Antibody variants against a Clostridiaceae SH3 domain-containing protein

The site on this SH3 domain-containing protein from Clostridiaceae poses a mixed chemical problem: glutamates lie among exposed aromatic and aliphatic side chains. An antibody has to cover the greasy surface while leaving each carboxylate with water or a polar partner.

Target sequence: MKYRVVFPHIANEINFLDLKKGDRVVKGEEFIGNPVWKNWVYCISEGTLREGWIPKQLLADLGEEYYLTEDYTSKELDCSKGDILIPMNEMNGWAFCVNPEKQTRGWVPLAKLELMI

Starting antibody Fv: VH: QVQLVESGGGVVRPGRSLRLSCAASGFDFKTYGMNWVRQAPGKGLEWVAYILLKSLMIYYRDSVKGRFTISRDDSKNTLYLQMNSLRTEDTAVYYCARRDVIRSDSNSQSYILDVWGLGTTVTVSS VL: DIVMTQSPLSLSVTPGEPASISCRSSQSSLLSNGNRRLDWYLQKPGHSPQLLIYLVSNRFSGVPDRFSGSGSGTEYTLKISRVEAEDVGVYYCMQAGENSATFGQGTKLEIK

Here is the predicted structure of the unmutated complex.
């Protein structure tokens, strides 16, 4: 399965989460906004103090803090219209993609992608 | 209803101390970063200090470092500012303000001060 | 380090006419896309500040569409398309950092 980029995407943050399965995070500020984002949890890594958004599906609740159920990066992928991407995972309106031509990877909004037949 | 209420202001002489409190209600206090912002009479807003949730990080403006201490007690939903060695320049209304993270439709984010108290007045003079 | 400079420091506007407030940052952009985390606040007389605009151009919930923000790099602008009596107060731009905030000096808006 492949996607074609139909609208460019520019990553908004130069700092991002880069976490391993089992890493602990503290749940941060409760999101009270556009419901499109309700399944993203704002978290703080206790080890690095970096802040970022994690898909709710990747978090296991320990009561006082959360841990990652798999490796995760919040890195977004810069991409241009017409780029061909290979999705590795899709969550909450985003796809984690690889650009095989540029050998880059990161999250891209599904709204900026179209499925290739 | 989300609310912040400051207290502990007063009139003190230079070199003395005051402790400000900010009581929070209507939200899960322990999951938010908190700020103190001050406003001298007839002047603009000036950020003073920030404390991250669980006191993971604490930041001060340079002019108050070593004199002011921000702290929080999550069991009491209360933010504090201990102000030592007060100077006349510290005369201001002191606001506590909740830091929130807001995400726009373009997947950008900002740290906003979305809830403010009414302020407590600190006057440092003879 | 970062200084936010507003212009003008005072405005007197006839109701129904537009108003424009500028904010300049002493440093170039911090974000990879060339923009800053720049917000606008209004402090009405006798009140605490309230958020109007976040991330340069996004209106906060409940803010009328006559308010708009724009800019990039070091220059940012708040516009009010038709000033109303309820718009009086002091407007602040603010750079929102991860761990701090820096306010401009404020711009006082009055009705003629």
């Amino acid at each position: 399965m492949k996607y074609r980029v139909v609208f460019p995407h520019i990553a908004n943050e130069i700092n991002f989460l880069d976490l391993k399965k089992g890493d602990r995070v503290v749940k941060g500020e409760e999101f009270i906004g556009n419901p499109v984002w309700k399944n993203w949890v704002y978290c703080i890594s206790e080890g690095t103090l970096r802040e970022g958004w994690i898909p709710k599906q990747l978090l296991a609740d320990l009561g006082e803090e959360y841990y990652l159920t798999e490796d995760y990066t919040s890195k977004e992928l810069d991409c241009s219209k017409g780029d061909i991407l290979i999705p590795m995972n899709e969550m909450n309106g985003w796809a984690f993609c690889v650009n095989p031509e540029k050998q880059t990877r990161g999250w891209v909004p599904l709204a900026k992608l179209e499925l290739m037949i | 209803q989300v609310q912040l209420v400051e207290s502990g202001g007063g009139v003190v002489r230079p070199g003395r101390s005051l402790r400000l409190s900010c009581a929070a209600s209507g939200f899960d206090f322990k999951t938010y970063g908190m700020n103190w912002v001050r406003q001298a009479p007839g002047k603009g807003l000036e950020w003073v200090a920030y404390i991250l949730l669980k006191s993971l990080m604490i930041y001060y403006r340079d002019s108050v470092k070593g004199r002011f201490t921000i702290s929080r007690d999550d069991s009491k939903n209360t933010l504090y500012l201990q102000m030592n060695s007060l100077r006349t320049e510290d005369t201001a209304v002191y606001y506590c303000a909740r830091r929130d993270v807001i995400r726009s439709d373009s997947n950008s984010q900002s740290y906003i001060l979305d809830v403010w108290g009414l302020g407590t007045t600190v006057t440092v003079s003879s | 380090d970062i200084v936010m400079t507003q212009s003008p420091l005072s405005l007197s506007v006839t109701p129904g006419e537009p108003a424009s407030i500028s904010c300049r940052s002493s440093q170039s952009s911090l974000l990879s896309n060339g923009n800053r985390r720049l917000d606008w606040y209004l402090q009405k007389p006798g009140h605490s500040p309230q958020l109007l605009i976040y991330l340069v151009s996004n209106r906060f919930s409940g803010v009328p569409d006559r308010f708009s923000g724009s800019g990039s790099g070091t220059e940012y602008t708040l516009k009010i398309s038709r000033v109303e009596a309820e718009d009086v107060g002091v407007y602040y731009c603010m750079q929102a950092g991860e761990n701090s905030a820096t306010f401009g000096q404020g711009t006082k808006l009055e009705i003629k």

Numbering is sequential along each chain. Structures and outcomes alike are computed rather than measured, with each effect reflecting how favorable a predicted interface looks.

At the start, CDR-H2 covers target Val26, Ile44 and Leu49, CDR-H1 lies against target Gly28 and Glu29, and CDR-H3 spreads across target Trp37, Tyr42, Trp53 and Trp94. The light chain approaches target Ala11 and Glu13. Each trial is built on and compared with the parent, the best design up to that point.

1. Heavy-chain Tyr111→Trp leaves predicted affinity about the same, and the parent stays. The CDR-H3 tyrosine only grazes target Tyr42 and Glu51, whereas tryptophan hydrogen-bonds to them, and light-chain Asn33 settles against target Ile10. There is evidently room for a larger ring, though the added contacts bring no clear benefit.

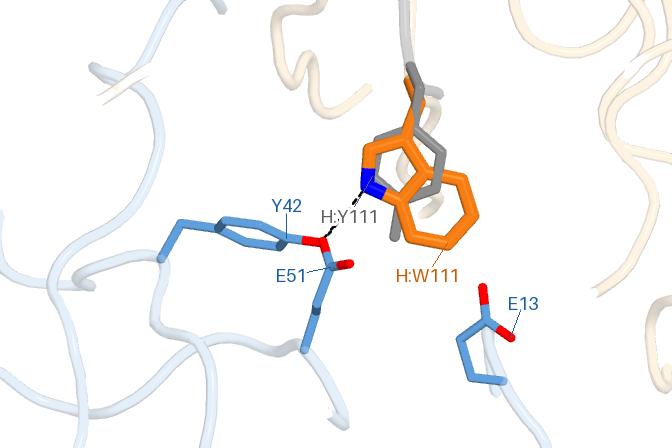
Heavy-chain Tyr111→Trp, with the old side chain gray, the new one orange, and target Glu13, Tyr42 and Glu51 blue. Here and below, any dashes link polar atoms that lie close in one sampled model; the text follows the consensus of the predictions, so the two can differ.

2. Heavy-chain Gln109→Tyr is expected to enhance affinity greatly and is carried forward. This CDR-H3 glutamine hydrogen-bonds to target Trp53; tyrosine instead lies against target Trp53 and Glu13 and hydrogen-bonds to Glu51. Heavy-chain Asp100 and Val101 gain hydrogen bonds to the backbone of target Phe31, and the heavy-chain Ser104 backbone bonds to target Trp37, although heavy-chain Arg99 loses its salt bridge to target Glu51. The benefit may come from the resettled loop as much as from the ring.

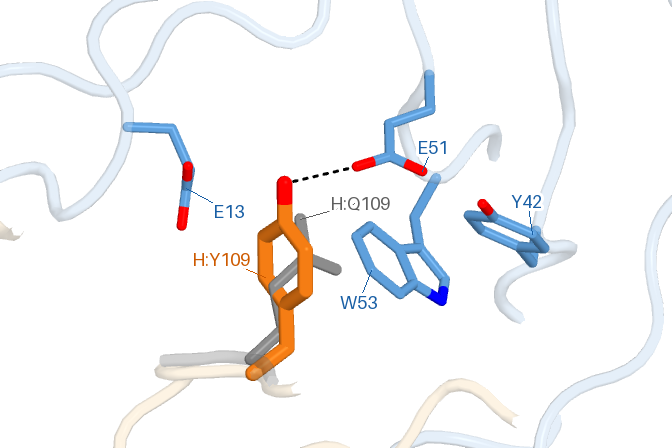
Heavy-chain Gln109→Tyr beside target Glu13, Tyr42, Glu51 and Trp53.

3. With heavy-chain Arg103→Pro, predicted affinity falls, so arginine stays. Proline keeps this CDR-H3 position against target Trp37 and Trp53 and adds Phe31, but gives up the salt bridge to target Glu30. The bridge from heavy-chain Lys54 to target Glu46 also goes. The extra nonpolar contact probably cannot repay the lost charge pairing, and proline may constrain the loop awkwardly.

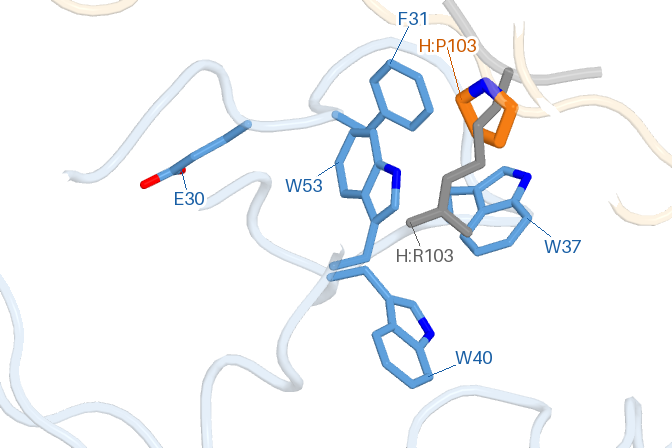
Heavy-chain Arg103→Pro among target Glu30, Phe31, Trp37 and Trp53.

4. Heavy-chain Tyr109→Asn is expected to reduce affinity and is set aside. Asparagine still touches target Glu13 and makes a hydrogen bond to Trp53, but loses the ring's packing against that tryptophan and its bond to target Glu51. Heavy-chain Thr31 and Asp100 also lose hydrogen bonds to the target backbone. In this parent, the short amide seems a poor replacement for tyrosine's reach and surface.

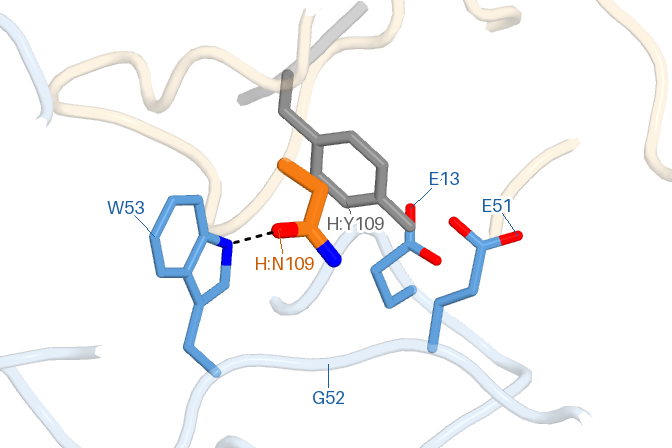
Heavy-chain Tyr109→Asn with target Glu13, Glu51 and Trp53.

5. Heavy-chain Arg103→Leu + Ser108→Pro + Tyr111→Arg makes predicted affinity fall sharply, and the parent stands. The original CDR-H3 residues supply, respectively, a salt bridge to target Glu30 with packing against Trp37 and Trp53, a hydrogen bond to target Asn12, and another to target Glu51. The variant cannot be placed reliably on the target, so its contacts are unknown, and no single mutation can be blamed.

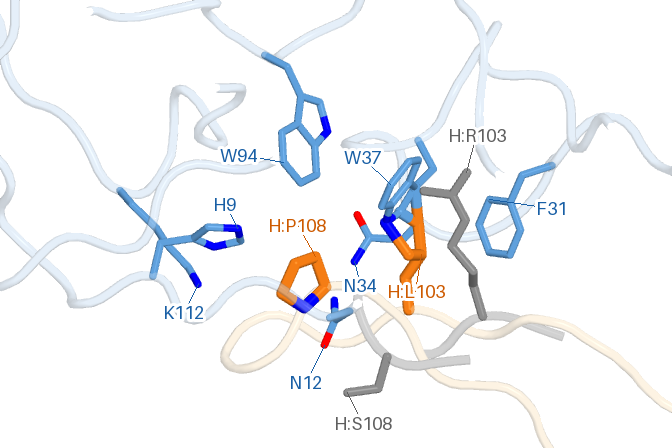
Heavy-chain Arg103→Leu + Ser108→Pro, with target residues including Asn12, Phe31, Trp37 and Trp94.

6. With heavy-chain Asp100→Thr + Ser104→Gly + Tyr109→Arg, predicted affinity rises, and this CDR-H3 variant becomes the parent. Arginine keeps contact with target Trp53, forms salt bridges to target Glu13 and Glu51, and hydrogen-bonds to the target backbone at Asn15. Threonine gives up aspartate's hold on target Glu30 and Phe31, and glycine loses serine's backbone bond to target Trp37. Heavy-chain Val101 shifts its backbone hydrogen bond from target Phe31 to Glu29. A more positive loop plausibly suits this acidic surface, but the individual contributions cannot be separated.

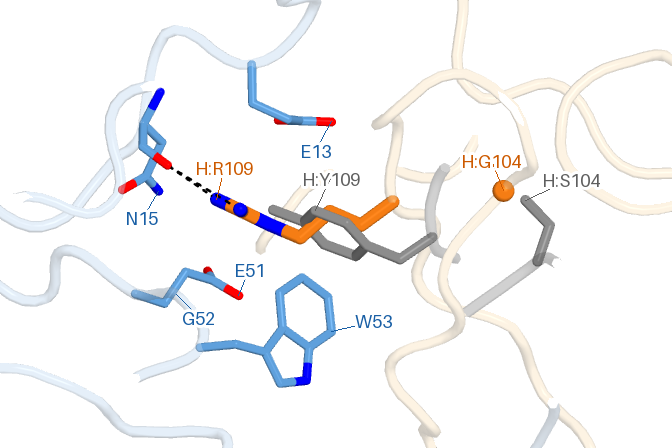
Heavy-chain Tyr109→Arg + Ser104→Gly, shown with target Glu13, Asn15, Glu51 and Trp53.

7. Heavy-chain Val101→Leu is expected to reduce affinity greatly, so valine is kept. Leucine preserves this CDR-H3 position's contacts with target Glu29 and Tyr42 but loses Trp53. Heavy-chain Arg109 also leaves that tryptophan, and heavy-chain Tyr111 no longer rests against target Glu51. Compact, beta-branched valine appears to fit closely here, and the longer side chain may unseat its neighbors.

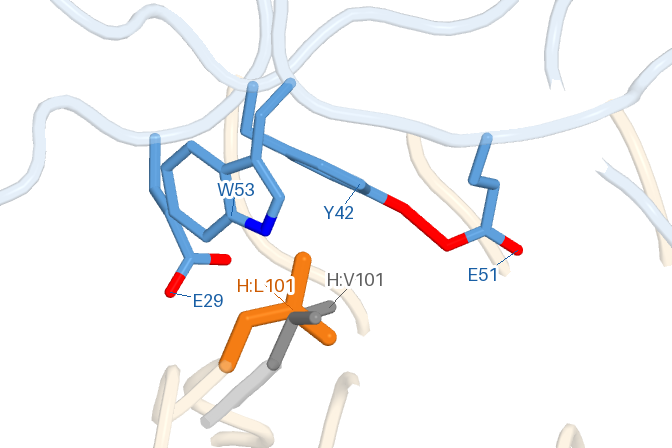
Heavy-chain Val101→Leu among target Glu29, Tyr42, Glu51 and Trp53.

8. Light-chain Asn33→Gln has little effect on predicted affinity and is not adopted. The CDR-L1 asparagine touches and hydrogen-bonds to target Asn12, which glutamine only brushes. Light-chain Ser32 also loses its bond to the backbone of target Ala11. These polar contacts seem to contribute little, perhaps because water replaces them easily.

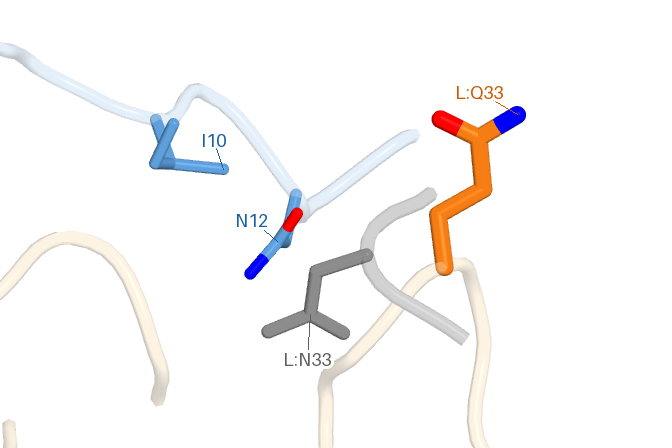
Light-chain Asn33→Gln near target Ile10 and Asn12.

9. After heavy-chain Tyr32→Phe, predicted affinity is essentially unchanged, and the parent is retained. Either ring at this CDR-H1 position rests against target Glu29, suggesting that the hydroxyl adds little.

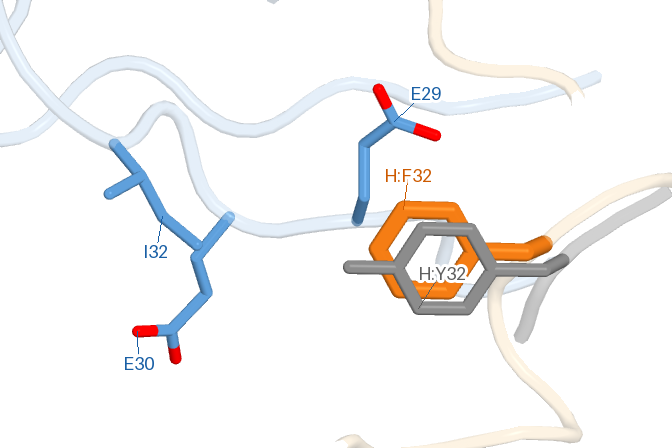
Heavy-chain Tyr32→Phe beside target Glu29, Glu30 and Ile32.

10. Heavy-chain Leu52→Ser is expected to enhance affinity and joins the parent. The CDR-H2 leucine sits against target Ile44, which serine scarcely reaches. Meanwhile heavy-chain Leu56 gains contact with target Val26, and light-chain Ser32 loses its bond to target Ala11. The direct contact does not explain the gain; possibly a smaller residue lets the rest of CDR-H2 settle onto the hydrophobic patch.

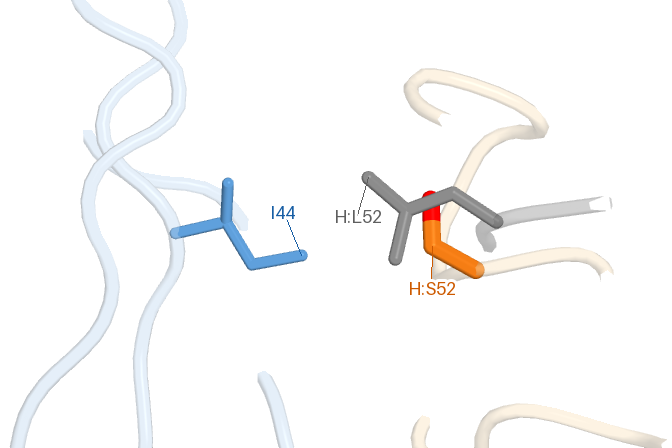
Heavy-chain Leu52→Ser next to target Ile44.

11. With light-chain Glu98→Gln, predicted affinity holds about level, so glutamate remains. The mutation removes a CDR-L3 negative charge near target Glu13, and the amide touches and hydrogen-bonds to target Glu51. That looks chemically favorable, and the contacts do not explain why so little follows.

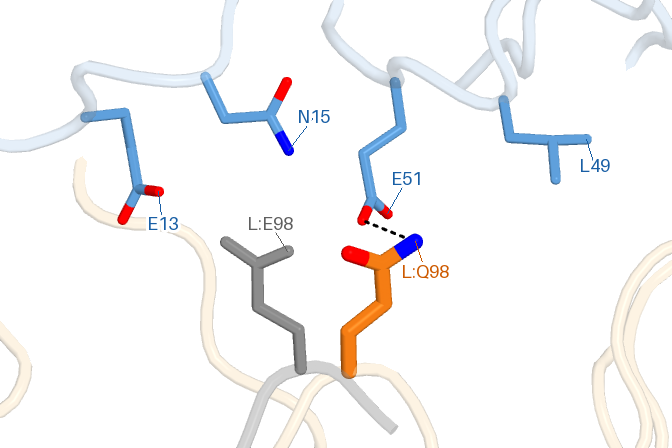
Light-chain Glu98→Gln with target Glu13, Asn15, Leu49 and Glu51.

12. Heavy-chain Arg109→Gln makes predicted affinity rise and is carried forward, restoring the starting residue. In this parent, arginine lies against target Glu13 and Glu51 and hydrogen-bonds to the target backbone, but its earlier salt bridges are absent. Glutamine trades these contacts for a hydrogen bond to target Trp53, while heavy-chain Met57 gains contact with target Ile44 and heavy-chain Arg103 leaves target Trp37. Heavy-chain positions 52, 100 and 104 have all changed since tyrosine displaced glutamine, so the preference here may depend on the surrounding loops.

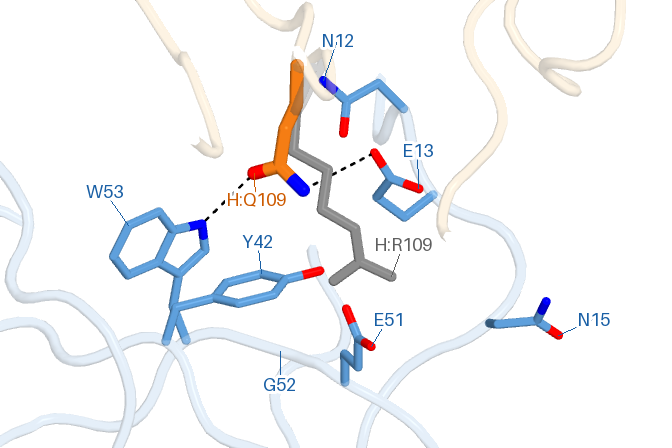
Heavy-chain Arg109→Gln among target Glu13, Asn15, Glu51 and Trp53.

13. With heavy-chain Gly104→Met, predicted affinity falls steeply, and glycine stays. Neither residue makes more than glancing contact with target Trp37. Heavy-chain Asp105 and Gln109 gain contacts with target Trp37 and Glu13, respectively, while heavy-chain Leu56 loses target Leu49. These shifts hardly account for so large a drop; a bulky side chain may disturb the shape of CDR-H3.

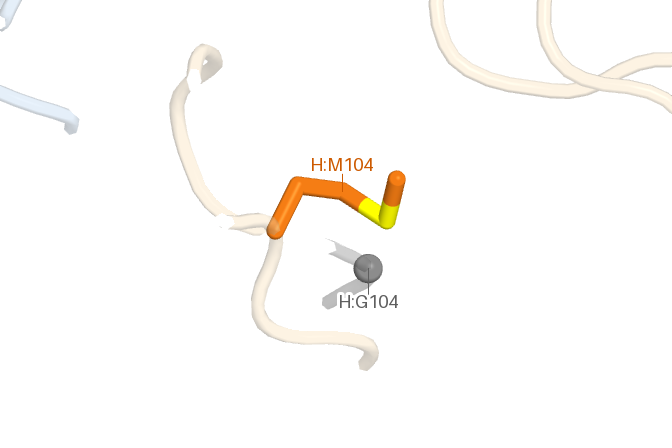
Heavy-chain Gly104→Met, with no target residue near enough to be drawn.

14. Heavy-chain Tyr32→Pro + Asp105→Tyr + Tyr111→Ser is expected to reduce affinity severely and is dropped. Proline loses the contact with target Glu29, and serine the hydrogen bond to target Tyr42. The new tyrosine exchanges aspartate's bond to target Asn34 for packing against target Trp37 and Pro109, and its backbone bonds to target Lys112. Heavy-chain Thr31 and Val101 also lose their backbone hydrogen bonds to target Glu29. Loosening around that glutamate is a plausible cause, though no mutation is isolated.

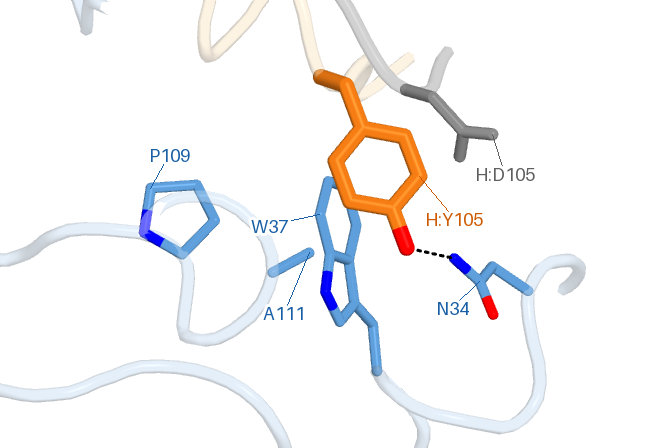
Heavy-chain Asp105→Tyr beside target Asn34, Trp37, Pro109 and Ala111.

15. Heavy-chain Tyr32→Lys + light-chain Leu31→Ser + light-chain Asn99→His leaves predicted affinity much as it was, and the parent is kept. Lysine maintains contact with target Glu29 and adds a salt bridge. In CDR-L1, serine loses leucine's faint contact with target Asn12, while in CDR-L3, histidine turns a marginal contact with target Glu51 into a hydrogen bond. Heavy-chain Tyr111 loses its bond to target Tyr42, so gains and losses may cancel.

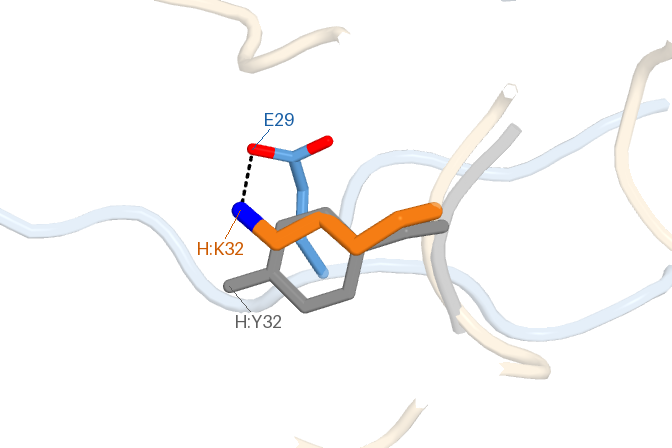
Heavy-chain Tyr32→Lys next to target Glu29.

16. Heavy-chain Leu53→Met is expected to make little difference to affinity, and leucine remains. Methionine keeps this CDR-H2 position against target Ile44 while exchanging target Val26 for Gly28. Either nonpolar side chain apparently covers the patch adequately.

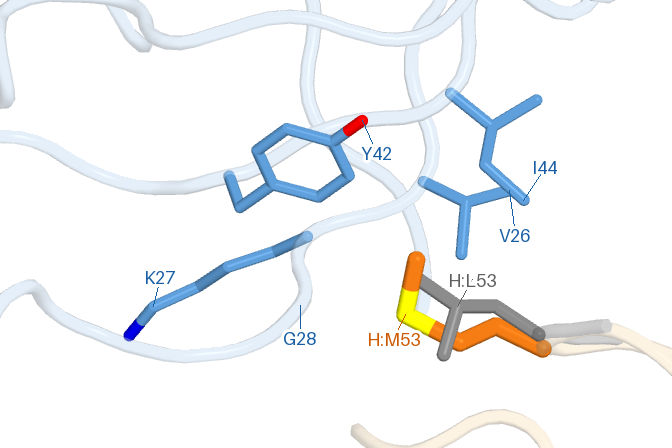
Heavy-chain Leu53→Met among target Val26, Gly28, Tyr42 and Ile44.

The best design overall comes from trial 12, with a predicted affinity far above that of the start. It carries heavy-chain Leu52→Ser + Asp100→Thr + Ser104→Gly, with glutamine back at heavy-chain position 109 and the light chain unchanged.

Final antibody Fv: VH: QVQLVESGGGVVRPGRSLRLSCAASGFDFKTYGMNWVRQAPGKGLEWVAYISLKSLMIYYRDSVKGRFTISRDDSKNTLYLQMNSLRTEDTAVYYCARRTVIRGDSNSQSYILDVWGLGTTVTVSS VL: DIVMTQSPLSLSVTPGEPASISCRSSQSSLLSNGNRRLDWYLQKPGHSPQLLIYLVSNRFSGVPDRFSGSGSGTEYTLKISRVEAEDVGVYYCMQAGENSATFGQGTKLEIK

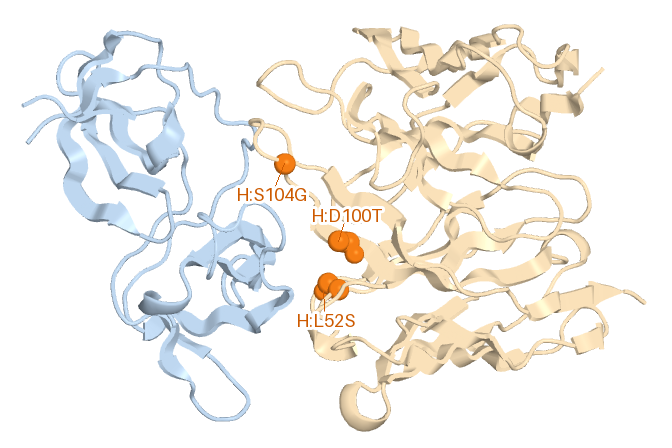
The final complex, with the target pale blue, the antibody pale orange, and side chains that differ from the start as orange spheres.

The predictions favor an interface carried by the heavy chain. In the confidently modelled final complex, heavy-chain Leu53, Leu56 and Met57 cover target Val26, Ile44 and Leu49, with serine preferred to leucine at neighboring heavy-chain position 52. Heavy-chain Thr31 and Val101 hold target Glu29 through their backbones, and the compact valine fits against target Tyr42 and Trp53. Heavy-chain Arg99 and Arg103 pair with target Glu51 and Glu76, while heavy-chain Asp105 and Asn107 supply hydrogen bonds.

At heavy-chain position 109, the favored residues all engage target Trp53, but the choice needs checking in each background: tyrosine beats glutamine and asparagine early, and glutamine beats arginine later. Heavy-chain position 111 accepts tyrosine or tryptophan, and heavy-chain position 104 is best kept small. The predictions argue against leucine at heavy-chain position 101, proline at 103 and methionine at 104. They also give little reward to the light-chain mutations tried, even those that add a hydrogen bond, so preserving the fit of CDR-H3 appears to matter more than adding polar contacts around it.